A methionine on a loop of the target, a putative transcriptional regulator from Alphaproteobacteria, lies against both contact helices of an 84-residue minibinder. Leucines and an isoleucine join it in a nonpolar patch bordered by arginines and aspartates. Nothing here rests on measurement: every structure and every effect on binding is predicted.

Target sequence: MNTHDPALLPLPSDDDTLIRRADVQAYLGIAPQTLARWAHEGQGPRFIKMGSKLVAYRAGDLRRWLETCQISSTI

Starting binder: SKRKKKIKEMEEALLQLLRNFVESKPEYAKKFSKKKLRKLVKKAIKEYLKENPDASLDEEDQYFINIIKIFQYLRKVLKKKLSQ

A model of the two together, with the target as the first chain:
Amino acid sequence: MNTHDPALLPLPSDDDTLIRRADVQAYLGIAPQTLARWAHEGQGPRFIKMGSKLVAYRAGDLRRWLETCQISSTI
Amino acid sequence: SKRKKKIKEMEEALLQLLRNFVESKPEYAKKFSKKKLRKLVKKAIKEYLKENPDASLDEEDQYFINIIKIFQYLRKVLKKKLSQ
Repeated sequence: MNTHDPALLPLPSDDDTLIRRADVQAYLGIAPQTLARWAHEGQGPRFIKMGSKLVAYRAGDLRRWLETCQISSTI
Repeated sequence: SKRKKKIKEMEEALLQLLRNFVESKPEYAKKFSKKKLRKLVKKAIKEYLKENPDASLDEEDQYFINIIKIFQYLRKVLKKKLSQ
């Protein structure tokens, strides 16, 4: 998922670094509206609601969600 | 009030952040219950707002920065308490 997007920023190594929903696109290439729709459907990365309008993601939760999305070889 | 509602929202966000931090570290999970973490969060918010009376709770960028600063402080407090 994140192996062939050279225009994307690397996720911060500190799992507790916060990335607002609007800013996730710079790291994962996923639009904020897509993240919002997934959250509404009970899907997507775990998030933190910081008020009625503000949502953020932990870098570690994004990383682990990406790992669950990858189809890896079983060999 | 509107201010009290914003403080409660900060409390819930910080509690979730702190619980996520604790969940990733077994030694923290044993020592810090949800109730204990909430007490620390409430105290930290109160102290932060007292020390930063001009910190906006309505401006989105400042609100996010407030949460980041309080969370960084709380991680340090937990590390100190774990070493005691």

That methionine is M50. From binder helix 1, A13 meets it, Q16 rests on target I48, and L17 covers target L18 and I48. From helix 4, Y63, F64 and I67 gather around M50, while binder D61 and R75 form salt bridges with target R20 and D14, respectively. Each variant is built on the template, the best design so far, and mutated positions always belong to the binder.

## Variant 1: positions 17 and 71

L to M at position 17, with F to L at position 71 — predicted effect: unfavorable for binding. M17 keeps target L18 and I48 and adds M50. L71 gives up the ring's contact with target D16 and only grazes L18, which binder I68 now meets. Either the flexibility of methionine or the missing ring could be the cost, and the template stays.

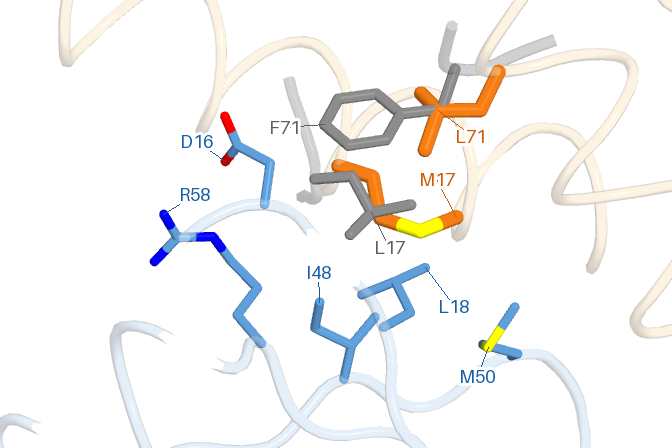
L to M at 17 and F to L at 71 near target D16, L18, I48 and M50, with old side chains gray, new ones orange and target residues blue. In every panel, a dashed line is a polar contact in that particular model; only those that persist from model to model count as bonds in the text.

## Variant 2: position 20

N to A at position 20 makes predicted binding stronger. The asparagine's hydrogen bond to target R46 goes, but alanine stays against target R58, which binder L17 now also reaches. Binder E9 eases off target G51. Possibly the hydrogen bond does not repay the cost of stripping water from the amide. A20 enters the template.

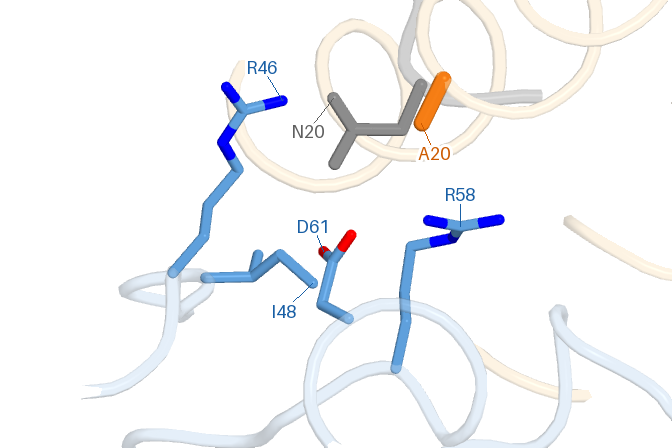
N to A at 20, beside target R46, I48 and R58.

## Variant 3: position 17

Grafting L to D at position 17 onto the template greatly loosens its predicted grip. Leucine lies against target L18, I48 and R58; with aspartate, no reliable bound arrangement emerges. Burying a charge on this largely nonpolar surface is the likely penalty.

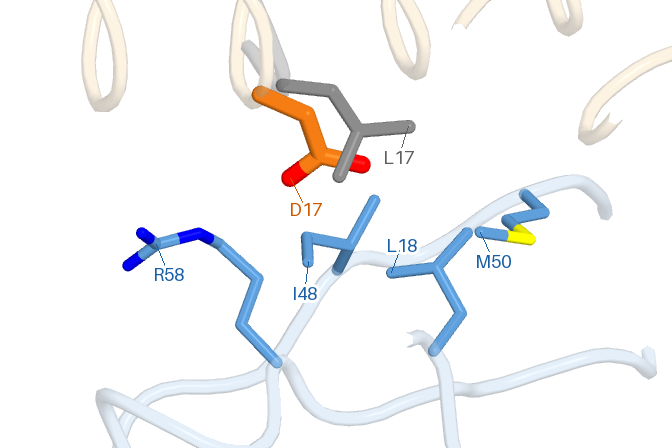
L to D at 17, laid onto the template's pose near target L18, I48, M50 and R58.

## Variant 4: positions 16 and 64

When you put Q to M at position 16 and F to L at position 64 into the binder, predicted affinity falls sharply. In the template, Q16 hydrogen-bonds to the backbone of target F47, and F64 covers target L18, R20 and M50. The variant cannot be placed with confidence. It lacks both the amide and the ring, and their effects cannot be separated.

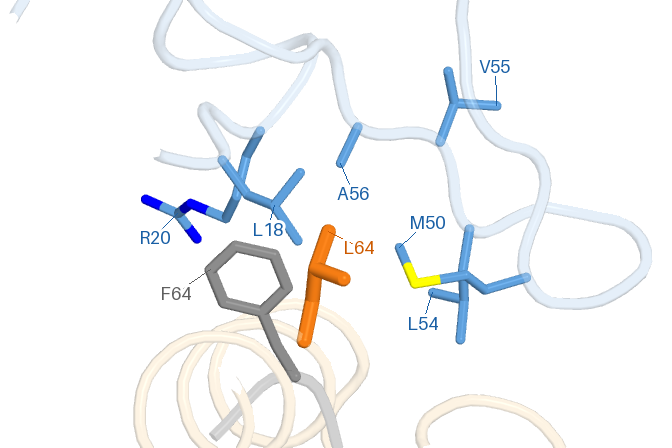
F to L at 64, among target L18, R20, M50 and L54.

## Variant 5: positions 61 and 71

The variant with D to Y at position 61 and F to R at position 71 is predicted to bind far more weakly than the template. No dependable complex results. Tyrosine removes the charge that pairs with target R20, and arginine replaces the ring resting on target D16. Offering that aspartate a positive partner does not rescue the combination.

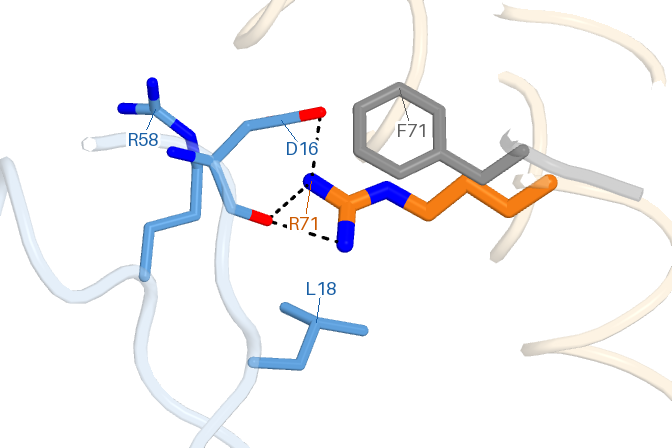
F to R at 71, near target D16, L18 and R58.

## Variant 6: positions 9 and 21

E to D at position 9, with F to Y at position 21 — predicted effect: favorable for binding. E9 only skims the target loop from M50 to S52, whereas the shorter D9 settles against G51. Y21 brushes target D16 just as phenylalanine does. These small differences do not establish which mutation helps, and both are carried forward.

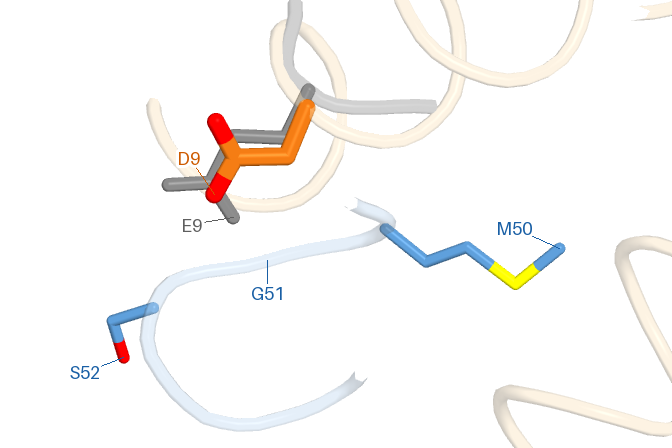
E to D at 9, beside target M50, G51 and S52.

## Variant 7: position 64

F to Y at position 64 makes modelled binding weaker. The ring keeps target R20, M50 and L54 but loses L18, although binder Y21 sits more firmly on target D16. The added hydroxyl probably fits poorly in this mostly nonpolar space. F64 stays.

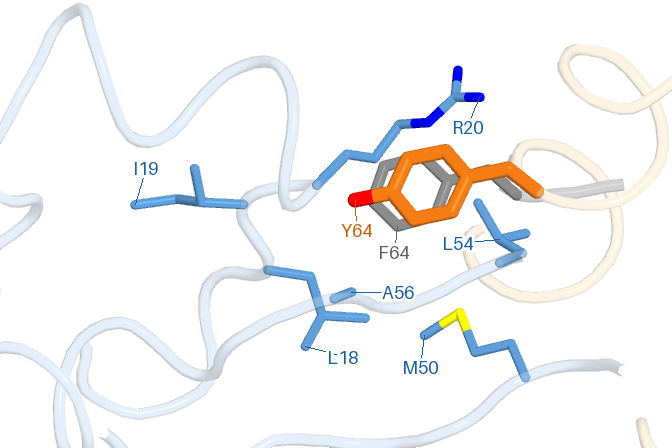
F to Y at 64, among target L18, R20, M50 and L54.

## Variant 8: position 63

Grafting Y to L at position 63 onto the template improves its predicted grip. Tyrosine touches target M50 and L54 and hydrogen-bonds to the M50 backbone; leucine keeps only L54. Binder E60 gains target K53, while D9 leaves target G51. The contacts do not readily explain the gain, though leucine's preference for helices may contribute. L63 joins the template.

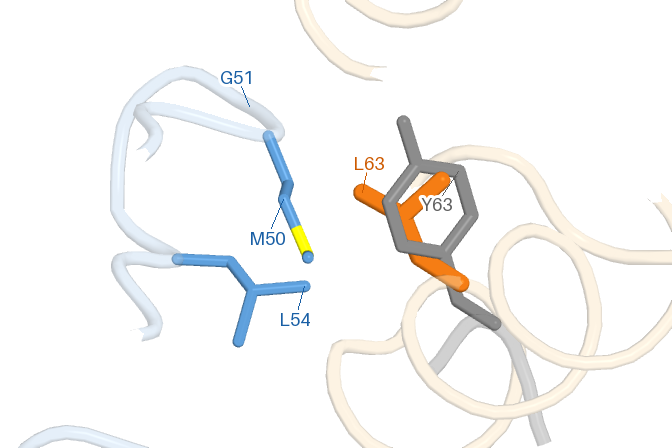
Y to L at 63, next to target M50, G51 and L54.

## Variant 9: position 16

When you put Q to W at position 16 into the binder, computed affinity falls steeply. Tryptophan keeps target I48 and spreads onto R46 and R58, but forfeits the hydrogen bond to the F47 backbone. Binder F64 also trades target M50 for L54, suggesting that the bulky ring disturbs the seating of the other helix.

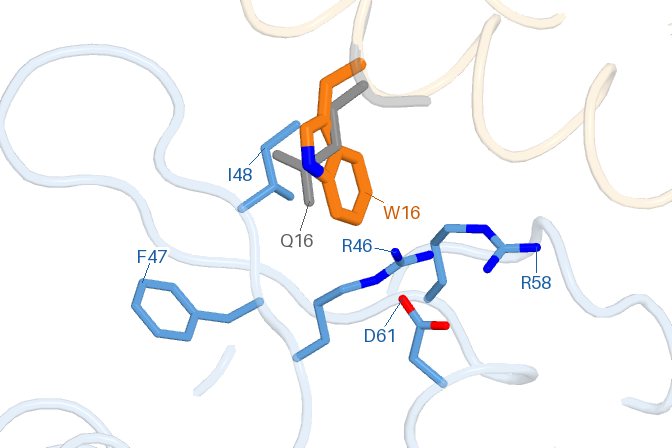
Q to W at 16, near target R46, F47, I48 and R58.

## Variant 10: position 17

The variant with L to E at position 17 is predicted to be a much weaker binder than the template. Leucine's fit against target L18, I48 and R58 gives way to no trustworthy placement. Glutamate is longer than aspartate and also fares badly, which points to charge as the problem, despite the nearby arginine.

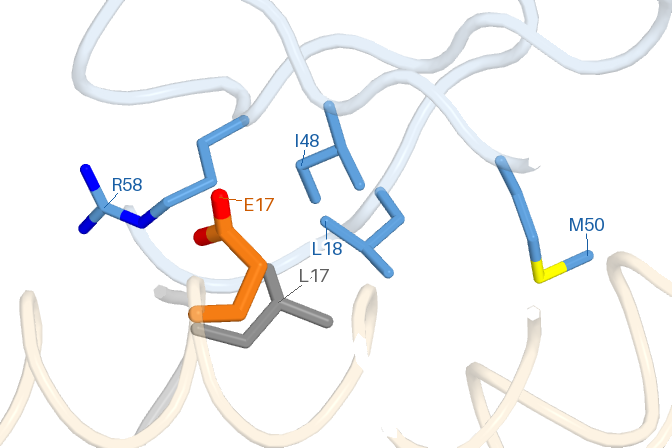
L to E at 17, near target L18, I48, M50 and R58.

## Variant 11: position 64

F to M at position 64 — predicted effect: strongly unfavorable for binding. Methionine keeps target R20 and M50 but exchanges L18 for L54, and the binder shifts. Its Q16 leaves target I48 and moves its backbone hydrogen bond from target F47 to K49. A new salt bridge from binder K25 to target D16 does not compensate. The rigid phenyl ring seems to hold the helices in register.

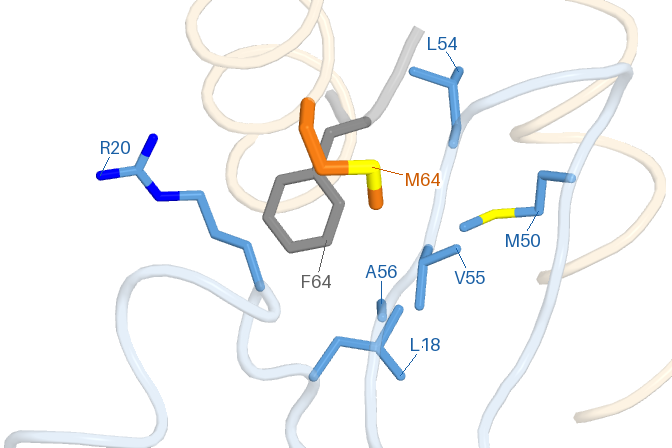
F to M at 64, among target L18, R20, M50 and L54.

## Variant 12: positions 68 and 71

I to T at position 68, with F to W at position 71, makes predicted binding much weaker. T68 grazes target L18 as isoleucine does. W71 adds target L18 and a hydrogen bond to the D16 backbone, and binder R75 gains a salt bridge to D16. However, binder Q16, A20 and E60 lose target F47, R58 and K53, respectively. The local gains may come at the expense of the wider fit.

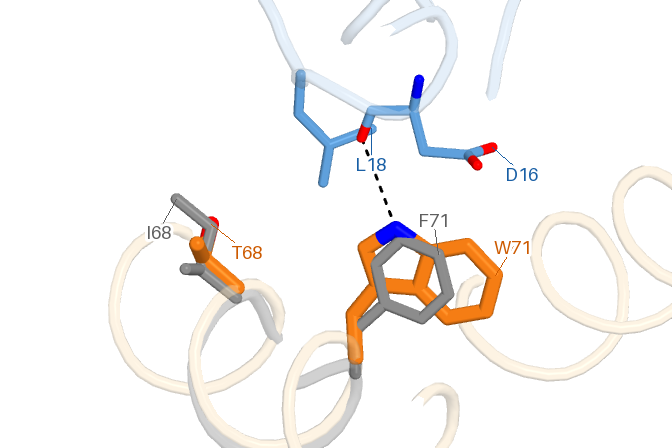
F to W at 71 and I to T at 68, beside target D16 and L18.

## Variant 13: positions 17 and 63

Grafting L to F at position 17 and L to M at position 63 onto the template severely loosens its modelled grip. F17 adds target M50 and A56 to leucine's contacts, while M63 lets go of target L54. The bond from Q16 to target F47 disappears, as does a salt bridge from E60 to target R20. Crowding at 17, detachment at 63, or both could be responsible.

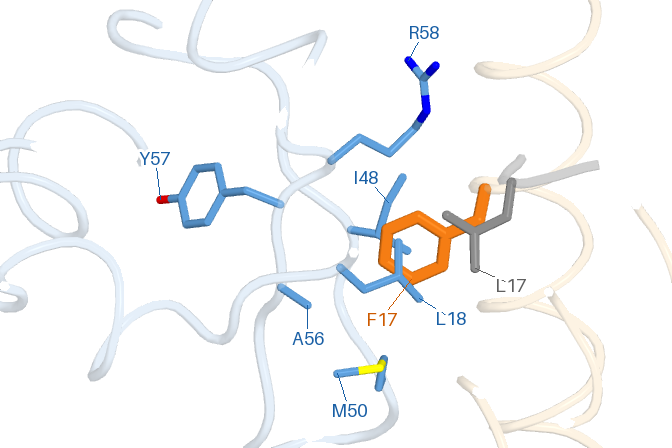
L to F at 17, among target L18, I48, M50, A56 and R58.

## Variant 14: positions 21 and 64

When you put Y to F at position 21 and F to W at position 64 into the binder, expected affinity falls. F21 retains only a light touch on target D16. W64 extends to target L54, V55 and A56, but binder L63 loses L54 and Q16 switches from target F47 to K49. The larger ring may displace its neighbors, though the lost hydroxyl at 21 could also matter.

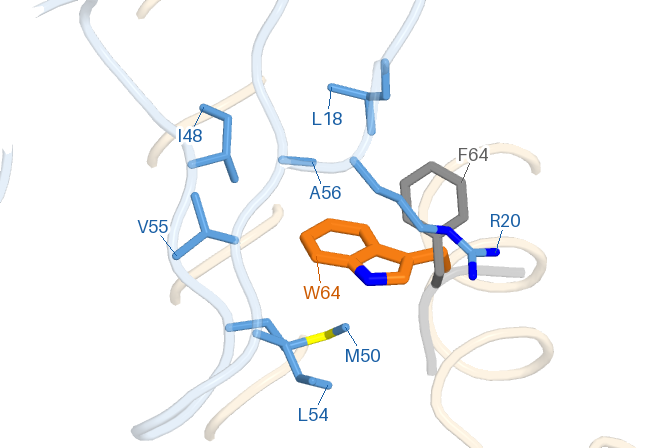
F to W at 64, among target L18, R20, M50, L54, V55 and A56.

## Variant 15: positions 6 and 20

The variant with K to L at position 6 and A to I at position 20 is predicted to be a stronger binder than the template. Neither residue at 6 holds a lasting contact. I20 keeps target R58 and adds R46, plausibly lying along the nonpolar stems of these arginines. Binder D9 regains target G51, and F64 regains target L54. Position 20 offers the more direct explanation, but its effect is not isolated. Both mutations are kept.

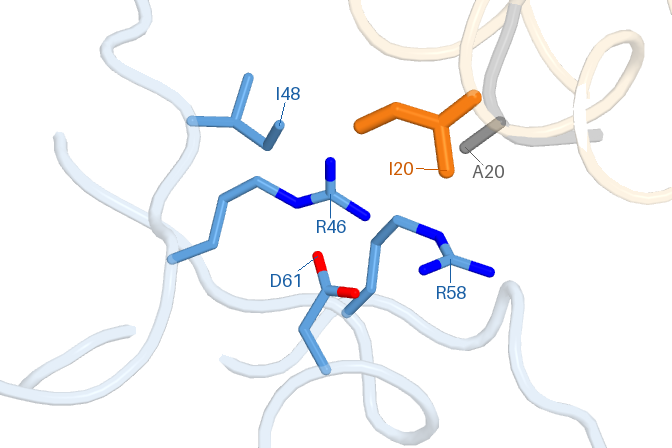
A to I at 20, beside target R46, I48 and R58.

## Variant 16: position 16

Q to E at position 16 — predicted effect: roughly neutral for binding. In this template glutamine rests on target I48 without a steady backbone hydrogen bond, and the similarly shaped glutamate does the same. Charge appears tolerable here. The template keeps Q16.

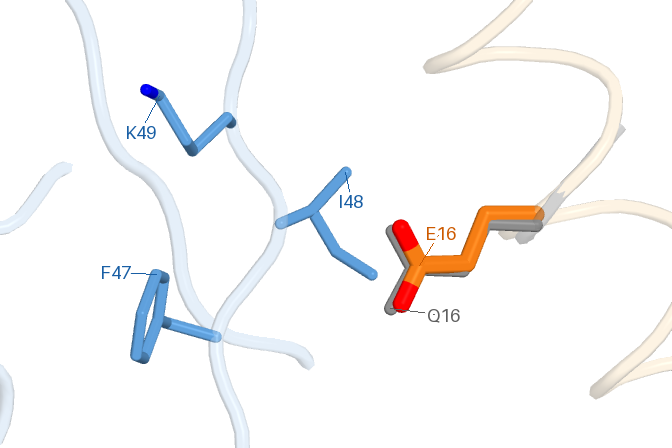
Q to E at 16, alongside target F47, I48 and K49.

## Variant 17: positions 64 and 71

F to W at position 64, with F to Y at position 71, makes computed binding weaker. W64 adds target M50 and A56, and Y71 moves from target D16 to L18. Binder K25 pairs with target D16, but L17 loses target R58. Broader contact from helix 4 may again compromise the seating of helix 1.

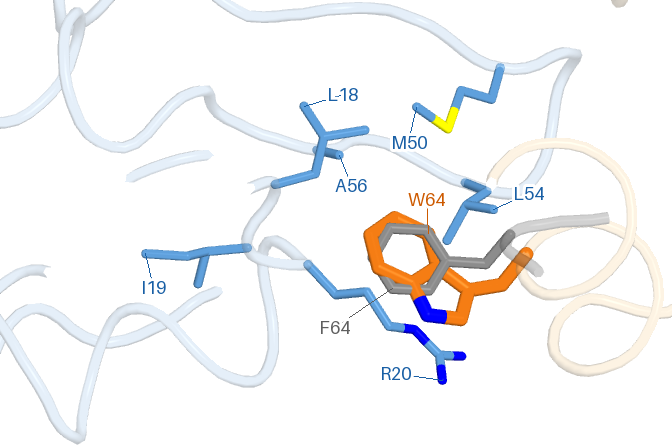
F to W at 64, near target L18, R20, M50, L54 and A56.

## Variant 18: positions 20 and 64

Grafting I to V at position 20 and F to W at position 64 onto the template greatly loosens its predicted grip. Valine still meets target R46 and R58, W64 adds target I19, M50 and A56, and binder L17 again loses R58. A smaller side chain at 20 may compound a poor fit at 64, but the contacts do not explain the size of the drop.

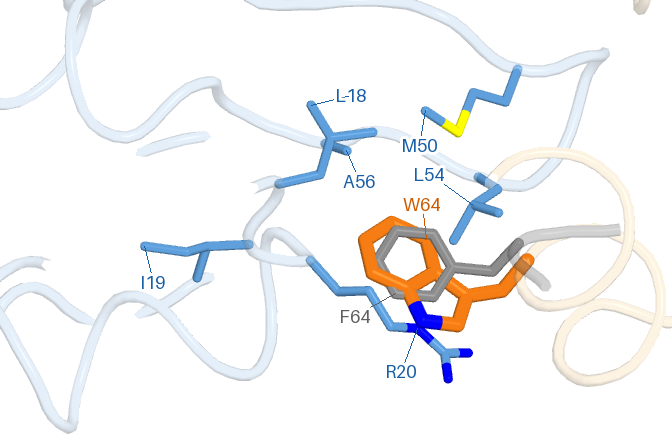
F to W at 64, near target L18, I19, R20, M50, L54 and A56.

## Variant 19: position 69

When you put K to Q at position 69 into the binder, predicted affinity holds about level. Neither side chain engages the target consistently from this spot on helix 4, which probably explains why removing the charge matters little. The template is unchanged.

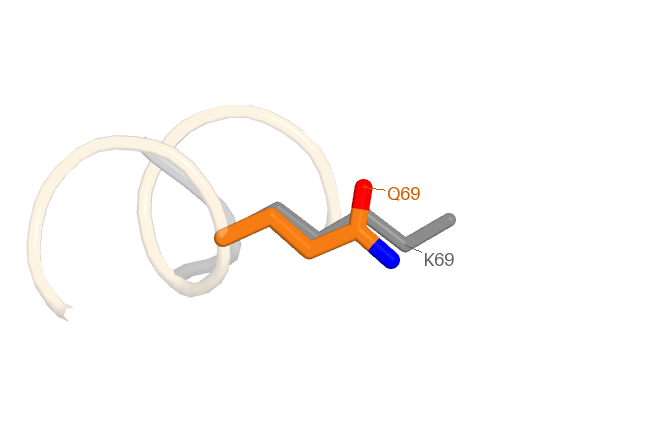
K to Q at 69, with no target residue close enough to draw.

## The resulting design

Variant 15 is the best overall, predicted to bind far better than the start and with a confidently modelled interface. It carries K to L at position 6, E to D at 9, N to I at 20, F to Y at 21 and Y to L at 63.

Final binder: SKRKKLIKDMEEALLQLLRIYVESKPEYAKKFSKKKLRKLVKKAIKEYLKENPDASLDEEDQLFINIIKIFQYLRKVLKKKLSQ

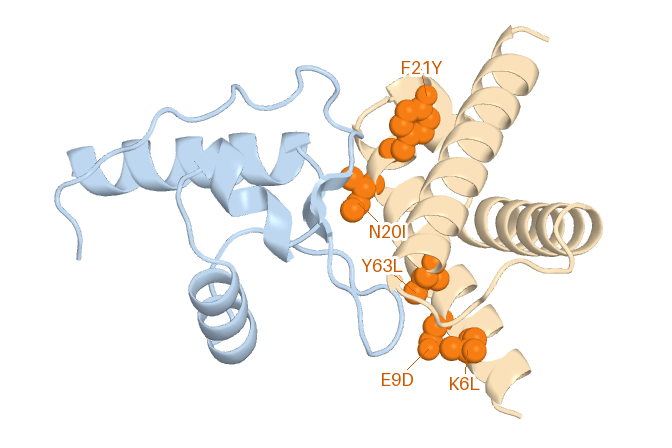
The whole final complex, with the target pale blue, the binder pale orange and side chains that differ from the start as orange spheres.

## What this target wants

The predictions favor a closely fitted nonpolar center: binder L17 against target L18, I48 and R58, and binder F64 against target L18, R20 and L54. Binder A13, L63 and I67 surround target M50, with leucine preferred to tyrosine at 63. Position 20 favors a nonpolar side chain beside target R46 and R58: alanine improves on asparagine, and isoleucine does better still when introduced with L6.

Around the edge, position 16 accepts glutamine or glutamate. The favored design sets E60 and D61 against target R20, R75 against target D14, D9 against target G51, and Y21 and F71 against target D16, although none of these is tested alone.

The predictions argue against acids at 17, tryptophan at 16, and tyrosine or methionine at 64. Every paired mutation that replaces L17, F64 or F71 also loses ground. Extra contacts from a larger ring are a poor guide here, since they repeatedly come with losses elsewhere on the interface.